# Substitutions in a minibinder against a carboxymuconolactone decarboxylase family protein

The target is a carboxymuconolactone decarboxylase family protein from Alloalcanivorax xenomutans.

Target sequence: MPRVFSLIHRNPRLFWGWLCFASRLMPWGRLPAPVREKIILRVAWNCRSRYEWAQHLEIALRIGVRDDEIVATTLFEDSIEVEHDRLLMRACDQLLQCKLIDETTWEALSRSYSDKEMIELVMLTGHYEMIAGVLINSGIEVEPAIEDVIQAFFRRLS

Starting binder sequence: MELPPYSYGGSEEERKEAKKFLESSIKEARKLGIDINEVFKIFSFWFGLSKEEALEVYKKVIR

All structures and binding changes described here are computational predictions, not measurements.

Trial 1. The starting design is the first baseline, and two of its residues change: glutamate 28 to lysine and lysine 41 to valine. Glu28 lies against the target's Pro12 and Arg13, and Lys41 against its Trp28. The pair is predicted to weaken binding and is dropped. The variant cannot be placed on the target with confidence. Lysine may be repelled by Arg13, and valine may be too short to cover Trp28, but neither effect is isolated.

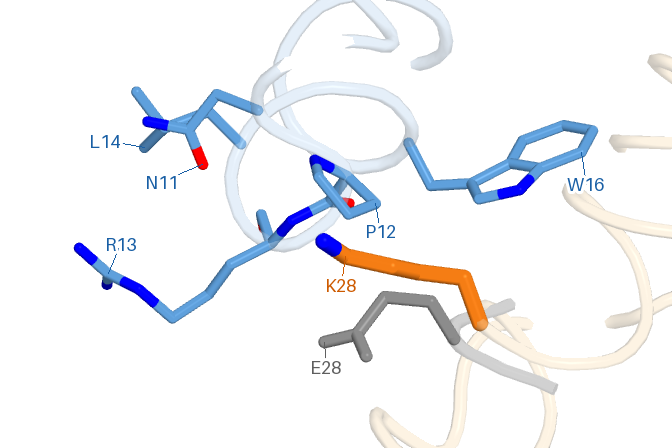
Glutamate 28 to lysine, overlaid on the baseline pose near target Pro12, Arg13 and Trp16, with the old side chain gray, the new one orange and target residues blue. Here and below, any dashes link polar atoms that lie close in one sampled model; only those that persist from model to model count as bonds in the text.

Trial 2. The substitution is isoleucine 34 to threonine, in the loop between the binder's helices, where Ile34 touches target Trp16 and Cys20. It is predicted to strengthen binding greatly, and the variant becomes the baseline. Thr34 keeps Trp16 but leaves Cys20. Elsewhere, binder Tyr8 gains target Met1 and Pro2, and binder Glu17 hydrogen-bonds to target Ser6, while binder Tyr6 and Ser25 lose some contacts. The smaller side chain may let the binder settle differently, though the local contacts do not explain so large a gain.

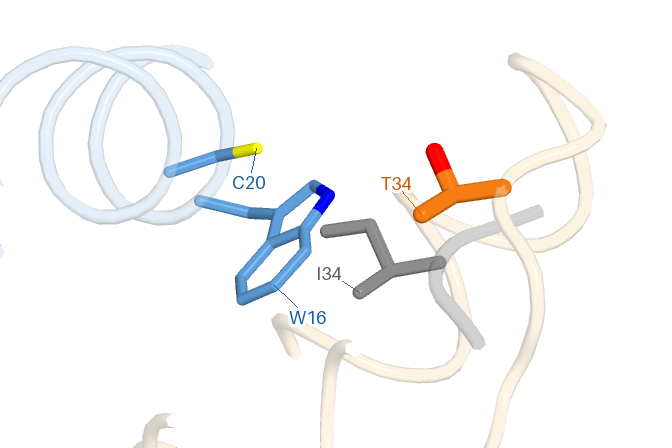
Isoleucine 34 to threonine, beside target Trp16 and Cys20.

Trial 3. This trial combines proline 5 to glutamate with valine 39 to methionine. Pro5, in the binder's opening loop, has no lasting target contact, while Val39, in the second helix, rests on target Trp16. The combination is predicted to weaken binding sharply and is discarded. No reliable pose emerges. Methionine may crowd Trp16, or losing proline may loosen the loop.

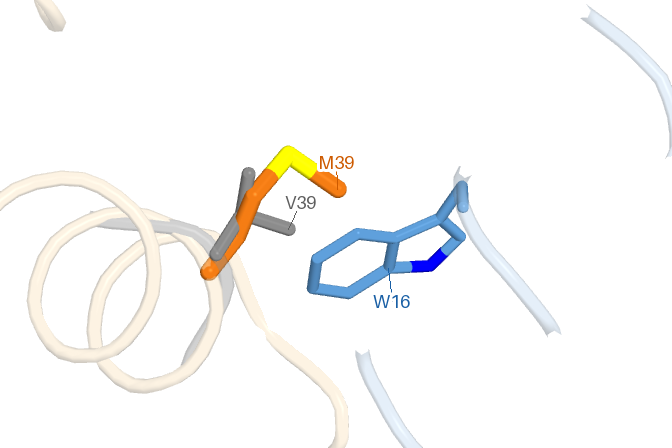
Valine 39 to methionine, beside target Trp16.

Trial 4. Binder Glu38, in the second helix, forms a salt bridge with target Arg24. Changing glutamate 38 to asparagine is predicted to weaken binding greatly, so the baseline stands. Asn38 only grazes target Trp16, and binder Trp46 loses target Pro27. The short, polar side chain apparently offers nothing in place of the contact with Arg24.

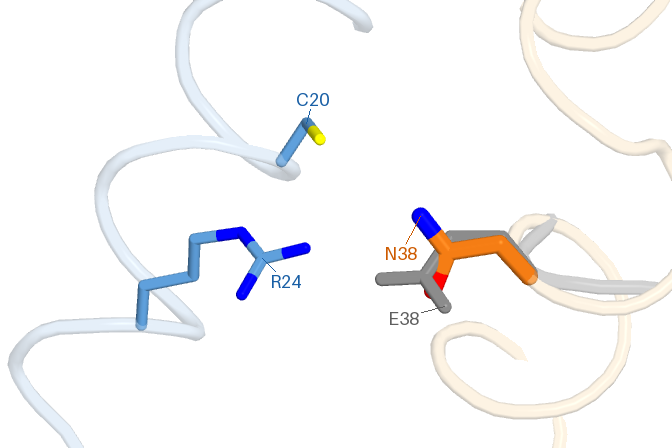
Glutamate 38 to asparagine, with target Cys20 and Arg24.

Trial 5. The substitution is leucine 32 to tyrosine, near the end of the first helix, where Leu32 just brushes target Trp16. Predicted binding is essentially unchanged, and leucine stays. Tyr32 makes no persistent target contact, and target Pro2 passes from binder Tyr8 to Tyr6. The position seems peripheral enough to accept a ring without profiting from it.

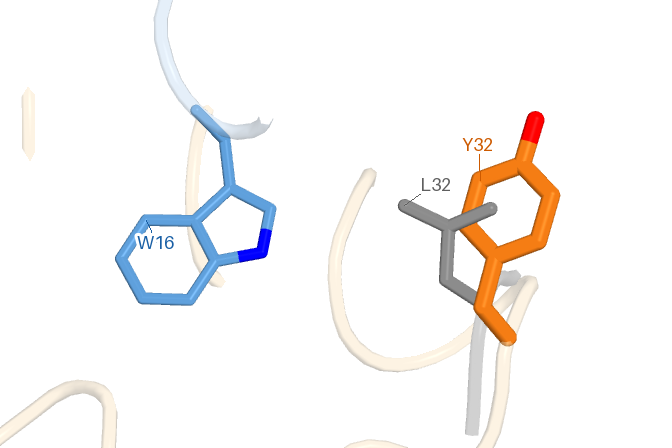
Leucine 32 to tyrosine, near target Trp16.

Trial 6. Binder Ile42, in the second helix, sits among target Trp16, Leu19, Ser23 and Trp28. Changing isoleucine 42 to asparagine is predicted to weaken binding severely and is not kept. The variant has no dependable pose. An amide in this largely hydrophobic patch would probably give up both packing and its hydrogen bonds to water.

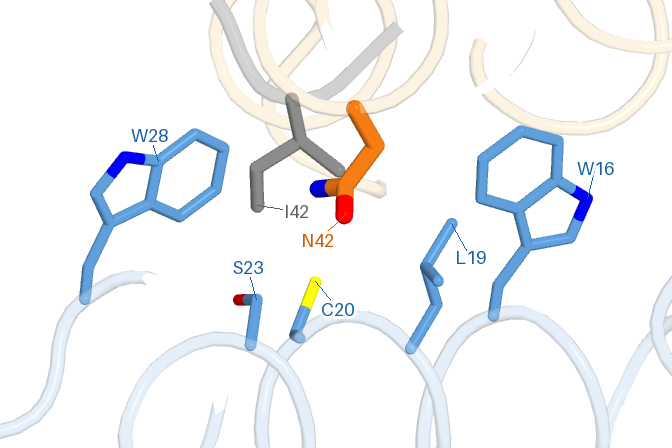
Isoleucine 42 to asparagine, among target Trp16, Leu19, Cys20, Ser23 and Trp28.

Trial 7. The substitutions are serine 25 to valine and phenylalanine 45 to leucine. Ser25, in the first helix, touches target Trp16, and Phe45, in the second, covers target Pro27 and Trp28. Together they are predicted to weaken binding greatly, and both are dropped. The complex is too uncertain to show contacts. Branched valine may crowd Trp16, or leucine may lack the reach of phenylalanine.

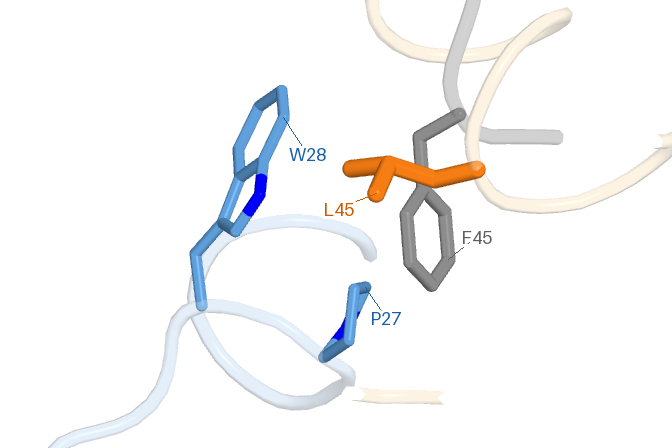
Phenylalanine 45 to leucine, beside target Pro27 and Trp28.

Trial 8. This trial pairs alanine 18 to tyrosine with phenylalanine 47 to leucine. Binder Ala18 lightly touches target Met1, while binder Phe47 lies against both Met1 and Phe5. The pair is predicted to weaken binding substantially, leaving the baseline in place. Tyr18 packs against Met1, but Leu47 retains only Phe5. Either the lost aromatic ring or the added bulk in the first helix could be responsible.

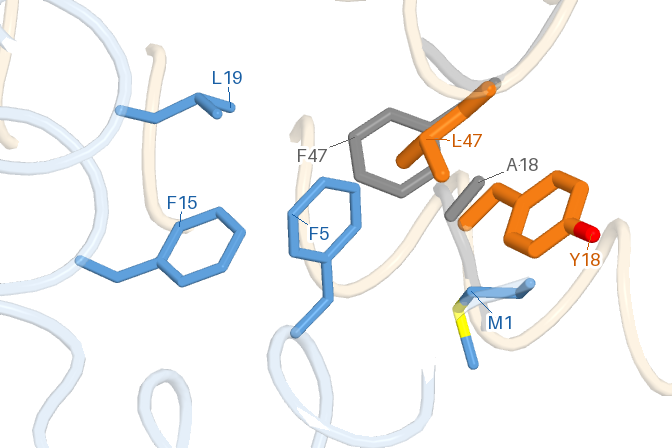
Phenylalanine 47 to leucine and alanine 18 to tyrosine, with target Met1, Phe5, Phe15 and Leu19.

Trial 9. The substitution is tyrosine 8 to histidine, in the opening loop, where Tyr8 contacts target Met1 and Pro2. It is predicted to leave binding about the same and is not adopted. His8 has no stable target contact, but binder Tyr6 regains target Pro2 and a hydrogen bond to target Gln55. The neighboring tyrosine may make up the loss.

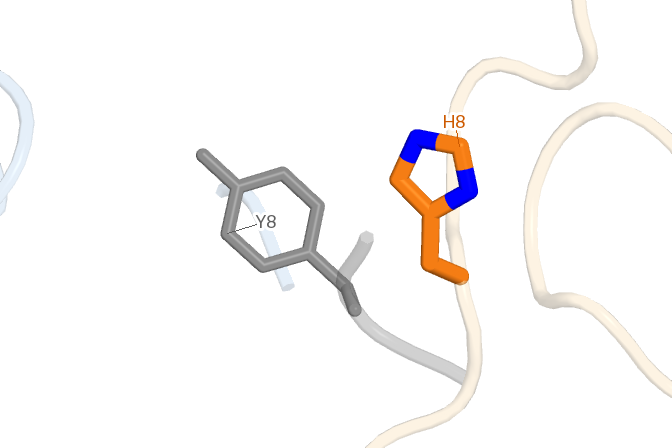
Tyrosine 8 to histidine, with the baseline binder overlaid on the new pose and no target residue near enough to draw.

Trial 10. Binder Glu17, in the first helix, touches target Met1 and hydrogen-bonds to target Ser6. Changing glutamate 17 to isoleucine makes little difference to predicted binding, so glutamate remains. Ile17 keeps Met1 and gives up the hydrogen bond. That bond may be worth little, or nonpolar packing may offset its loss.

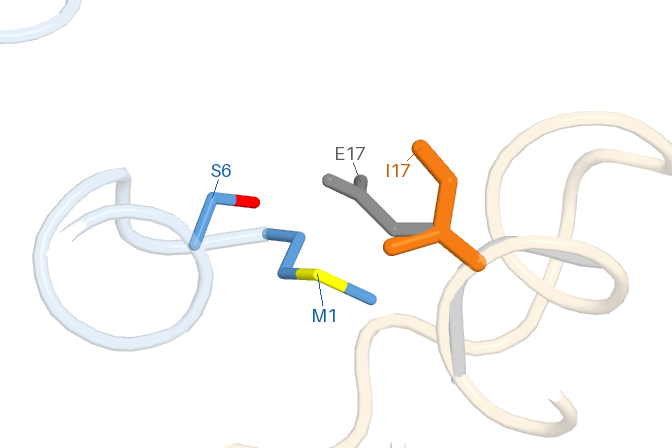
Glutamate 17 to isoleucine, beside target Met1 and Ser6.

Trial 11. The substitutions are leucine 3 to glutamate and glutamate 14 to alanine. Leu3, in the opening loop, contacts target Met26 and Ile63, while Glu14 touches target Met1 and hydrogen-bonds to its backbone. The pair is predicted to strengthen binding, and both enter the baseline. Glu3 forms a salt bridge with target Arg36 and lies against Pro27 and Ile63, while binder Tyr6 takes over Met26. Ala14 still touches Met1, though binder Glu17 no longer does. The new charge pair is a plausible cause, but its share cannot be separated from that of Ala14.

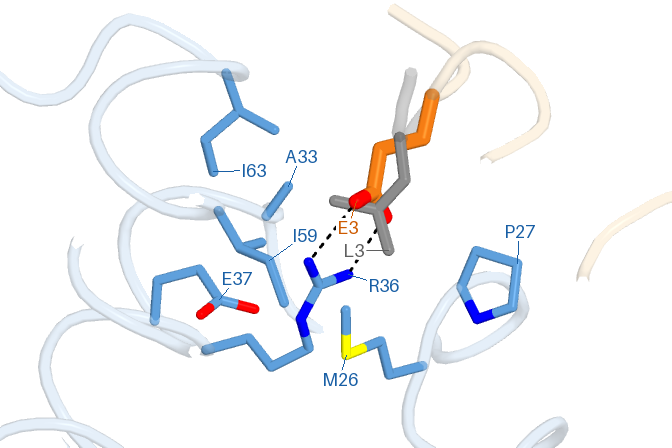
Leucine 3 to glutamate, with target residues including Met26, Pro27, Arg36 and Ile63.

Trial 12. Two first-helix residues change: alanine 18 to phenylalanine and phenylalanine 21 to asparagine. Ala18 skims target Met1, whereas Phe21 nestles among target Met1, Phe5, Ser6, His9 and Phe15. This variant is predicted to weaken binding greatly and is set aside. Asn21 hydrogen-bonds to His9 and keeps Phe15 but loses the rest, and Phe18 still only skims Met1. Emptying the site that held Phe21 is a likely cost, although bulk at position 18 may also hurt, as it may in trial 8.

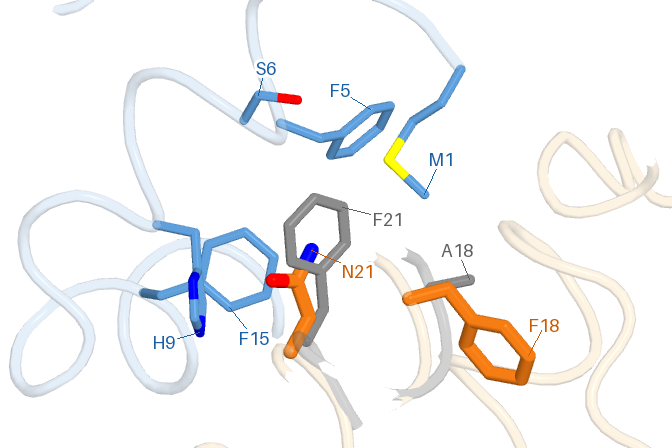
Phenylalanine 21 to asparagine and alanine 18 to phenylalanine, with target Met1, Phe5, Ser6, His9 and Phe15.

Trial 13. The substitution is valine 39 to glutamine, where binder Val39 rests on target Trp16. It is predicted to weaken binding sharply, and valine is retained. Gln39 still touches Trp16, binder Thr34 hydrogen-bonds to that tryptophan, and binder Tyr8 hydrogen-bonds to target Arg62. These added contacts do not account for the decline. A longer, polar side chain probably fits poorly in the space valine fills.

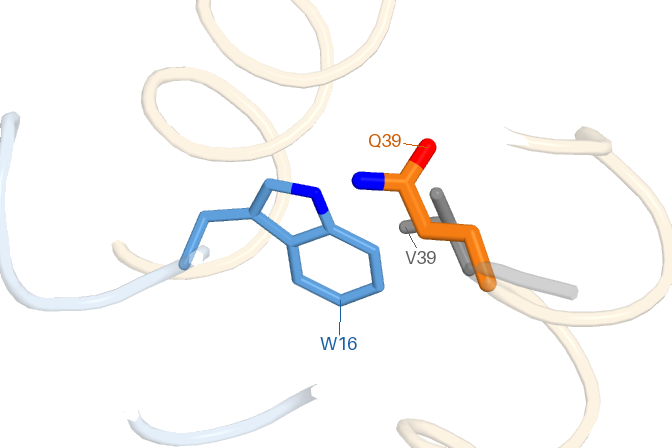
Glutamine in place of valine 39, beside target Trp16.

Trial 14. This trial joins glutamate 38 to methionine with phenylalanine 45 to methionine. Binder Glu38 pairs with target Arg24, and binder Phe45 covers target Pro27 and Trp28. Predicted binding holds roughly level, and neither substitution is carried forward. Met45 keeps both of its partners, while Met38 only brushes target Cys20 and Arg24. The salt bridge is therefore dispensable in this combination. Methionine may suit position 38 better than the shorter, polar asparagine of trial 4, or Met45 may conceal a loss.

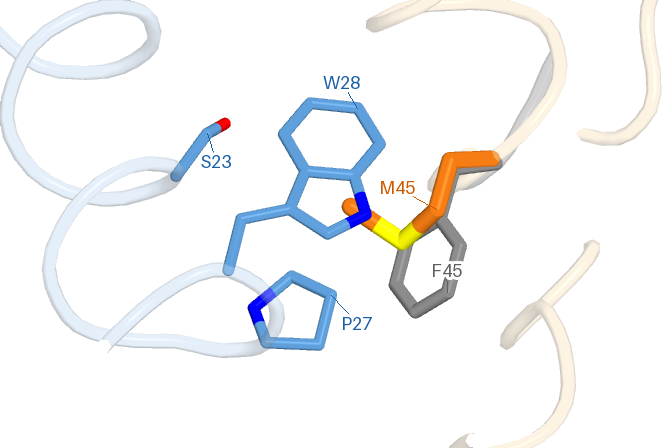
Phenylalanine 45 to methionine, with target Ser23, Pro27 and Trp28.

Trial 15. Binder Leu32 makes only a glancing contact with target Trp16. Changing leucine 32 to proline is predicted to weaken binding greatly, so the baseline is unchanged. Pro32 makes no regular target contact, and binder Trp46 loses target Pro27. Since tyrosine is tolerated here without touching the target, the likely cause is the backbone: proline lacks the amide hydrogen that a helix needs.

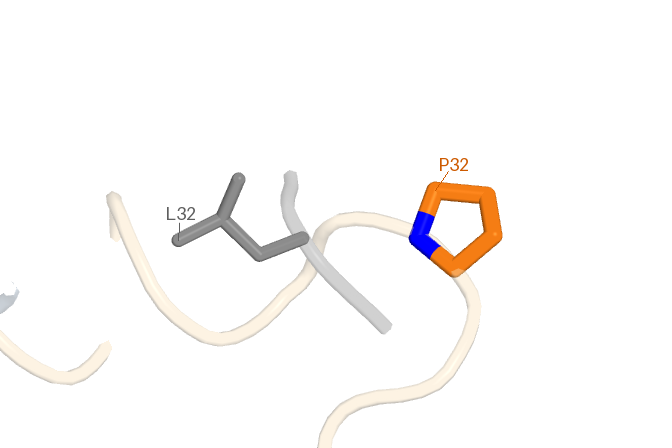
Leucine 32 to proline, with the baseline binder overlaid on the new pose and no target residue close enough to show.

Trial 16. The substitution is glycine 9 to glutamate, in the opening loop, where Gly9 has no consistent target contact. It is predicted to weaken binding and is not kept. Glu9 also stays clear of the target, but binder Glu2 replaces Glu3 at target Pro27 and Arg36, and Glu3 loses target Ile63 as well. Glycine may permit a backbone shape that keeps the loop in register.

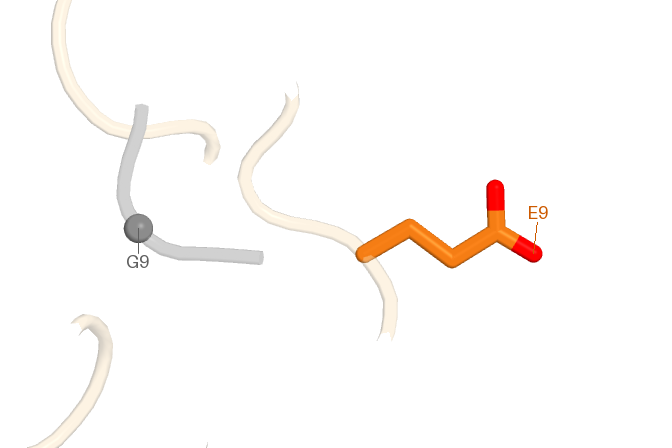
Glycine 9 to glutamate, with the baseline binder overlaid on the new pose and no target residue within drawing range.

Trial 17. The substitutions are alanine 29 to phenylalanine and valine 39 to isoleucine. Ala29 and Val39 meet target Trp16 from different binder helices. Enlarging both is predicted to weaken binding severely, and the baseline stands. No trustworthy pose is found. The space around Trp16 is probably overfilled, though neither substitution can be blamed alone.

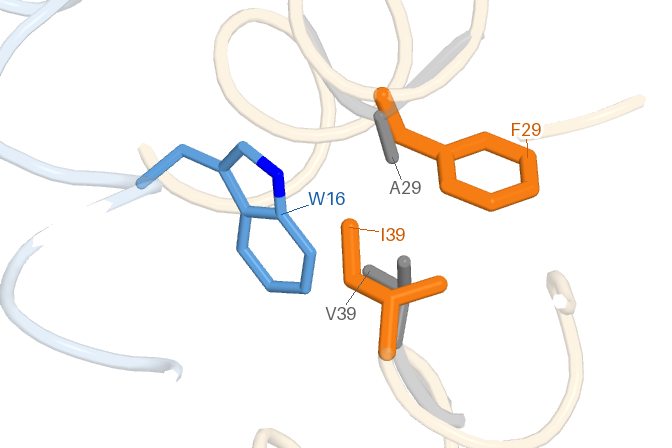
Valine 39 to isoleucine and alanine 29 to phenylalanine, around target Trp16.

The best design is the baseline set in trial 11, carrying isoleucine 34 to threonine, leucine 3 to glutamate and glutamate 14 to alanine. It is predicted to bind far more strongly than the starting design, and its interface is modelled with confidence.

Final binder sequence: MEEPPYSYGGSEEARKEAKKFLESSIKEARKLGTDINEVFKIFSFWFGLSKEEALEVYKKVIR

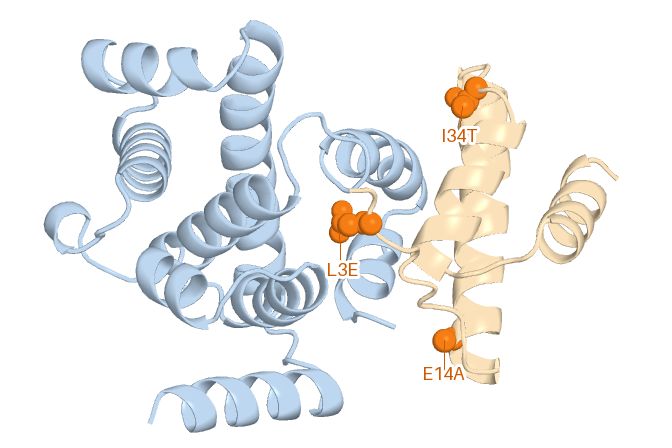
The final complex, with the target pale blue, the binder pale orange and the side chains that differ from the start as orange spheres.

The predictions favor a closely fitted hydrophobic center. Binder Ile42 fills the patch formed by target Trp16, Leu19 and Trp28, and compact Val39 rests on Trp16, with small Ser25 and Ala29 alongside and threonine preferred to isoleucine at position 34. Aromatic Phe21 and Phe47 cover the region around target Met1 and Phe5, although the evidence for them, and for Ser25 and Ala29, comes from paired substitutions. Binder Phe43 and Trp46 also pack against target Leu19 but are untested. Position 45 appears to suit a long nonpolar side chain over target Pro27 and Trp28.

At the rim, the predictions favor binder Glu3 facing target Arg36, together with Ala14, and support keeping Glu28 near target Arg13 and Glu38 near target Arg24, though methionines at 38 and 45 together serve about as well. Binder positions 8, 17 and 32 allow some variation. The changes to avoid are polar amides at positions 39 and 42, asparagine at 38, proline at 32 and glutamate in place of Gly9, and probably also added bulk at position 18 or around target Trp16.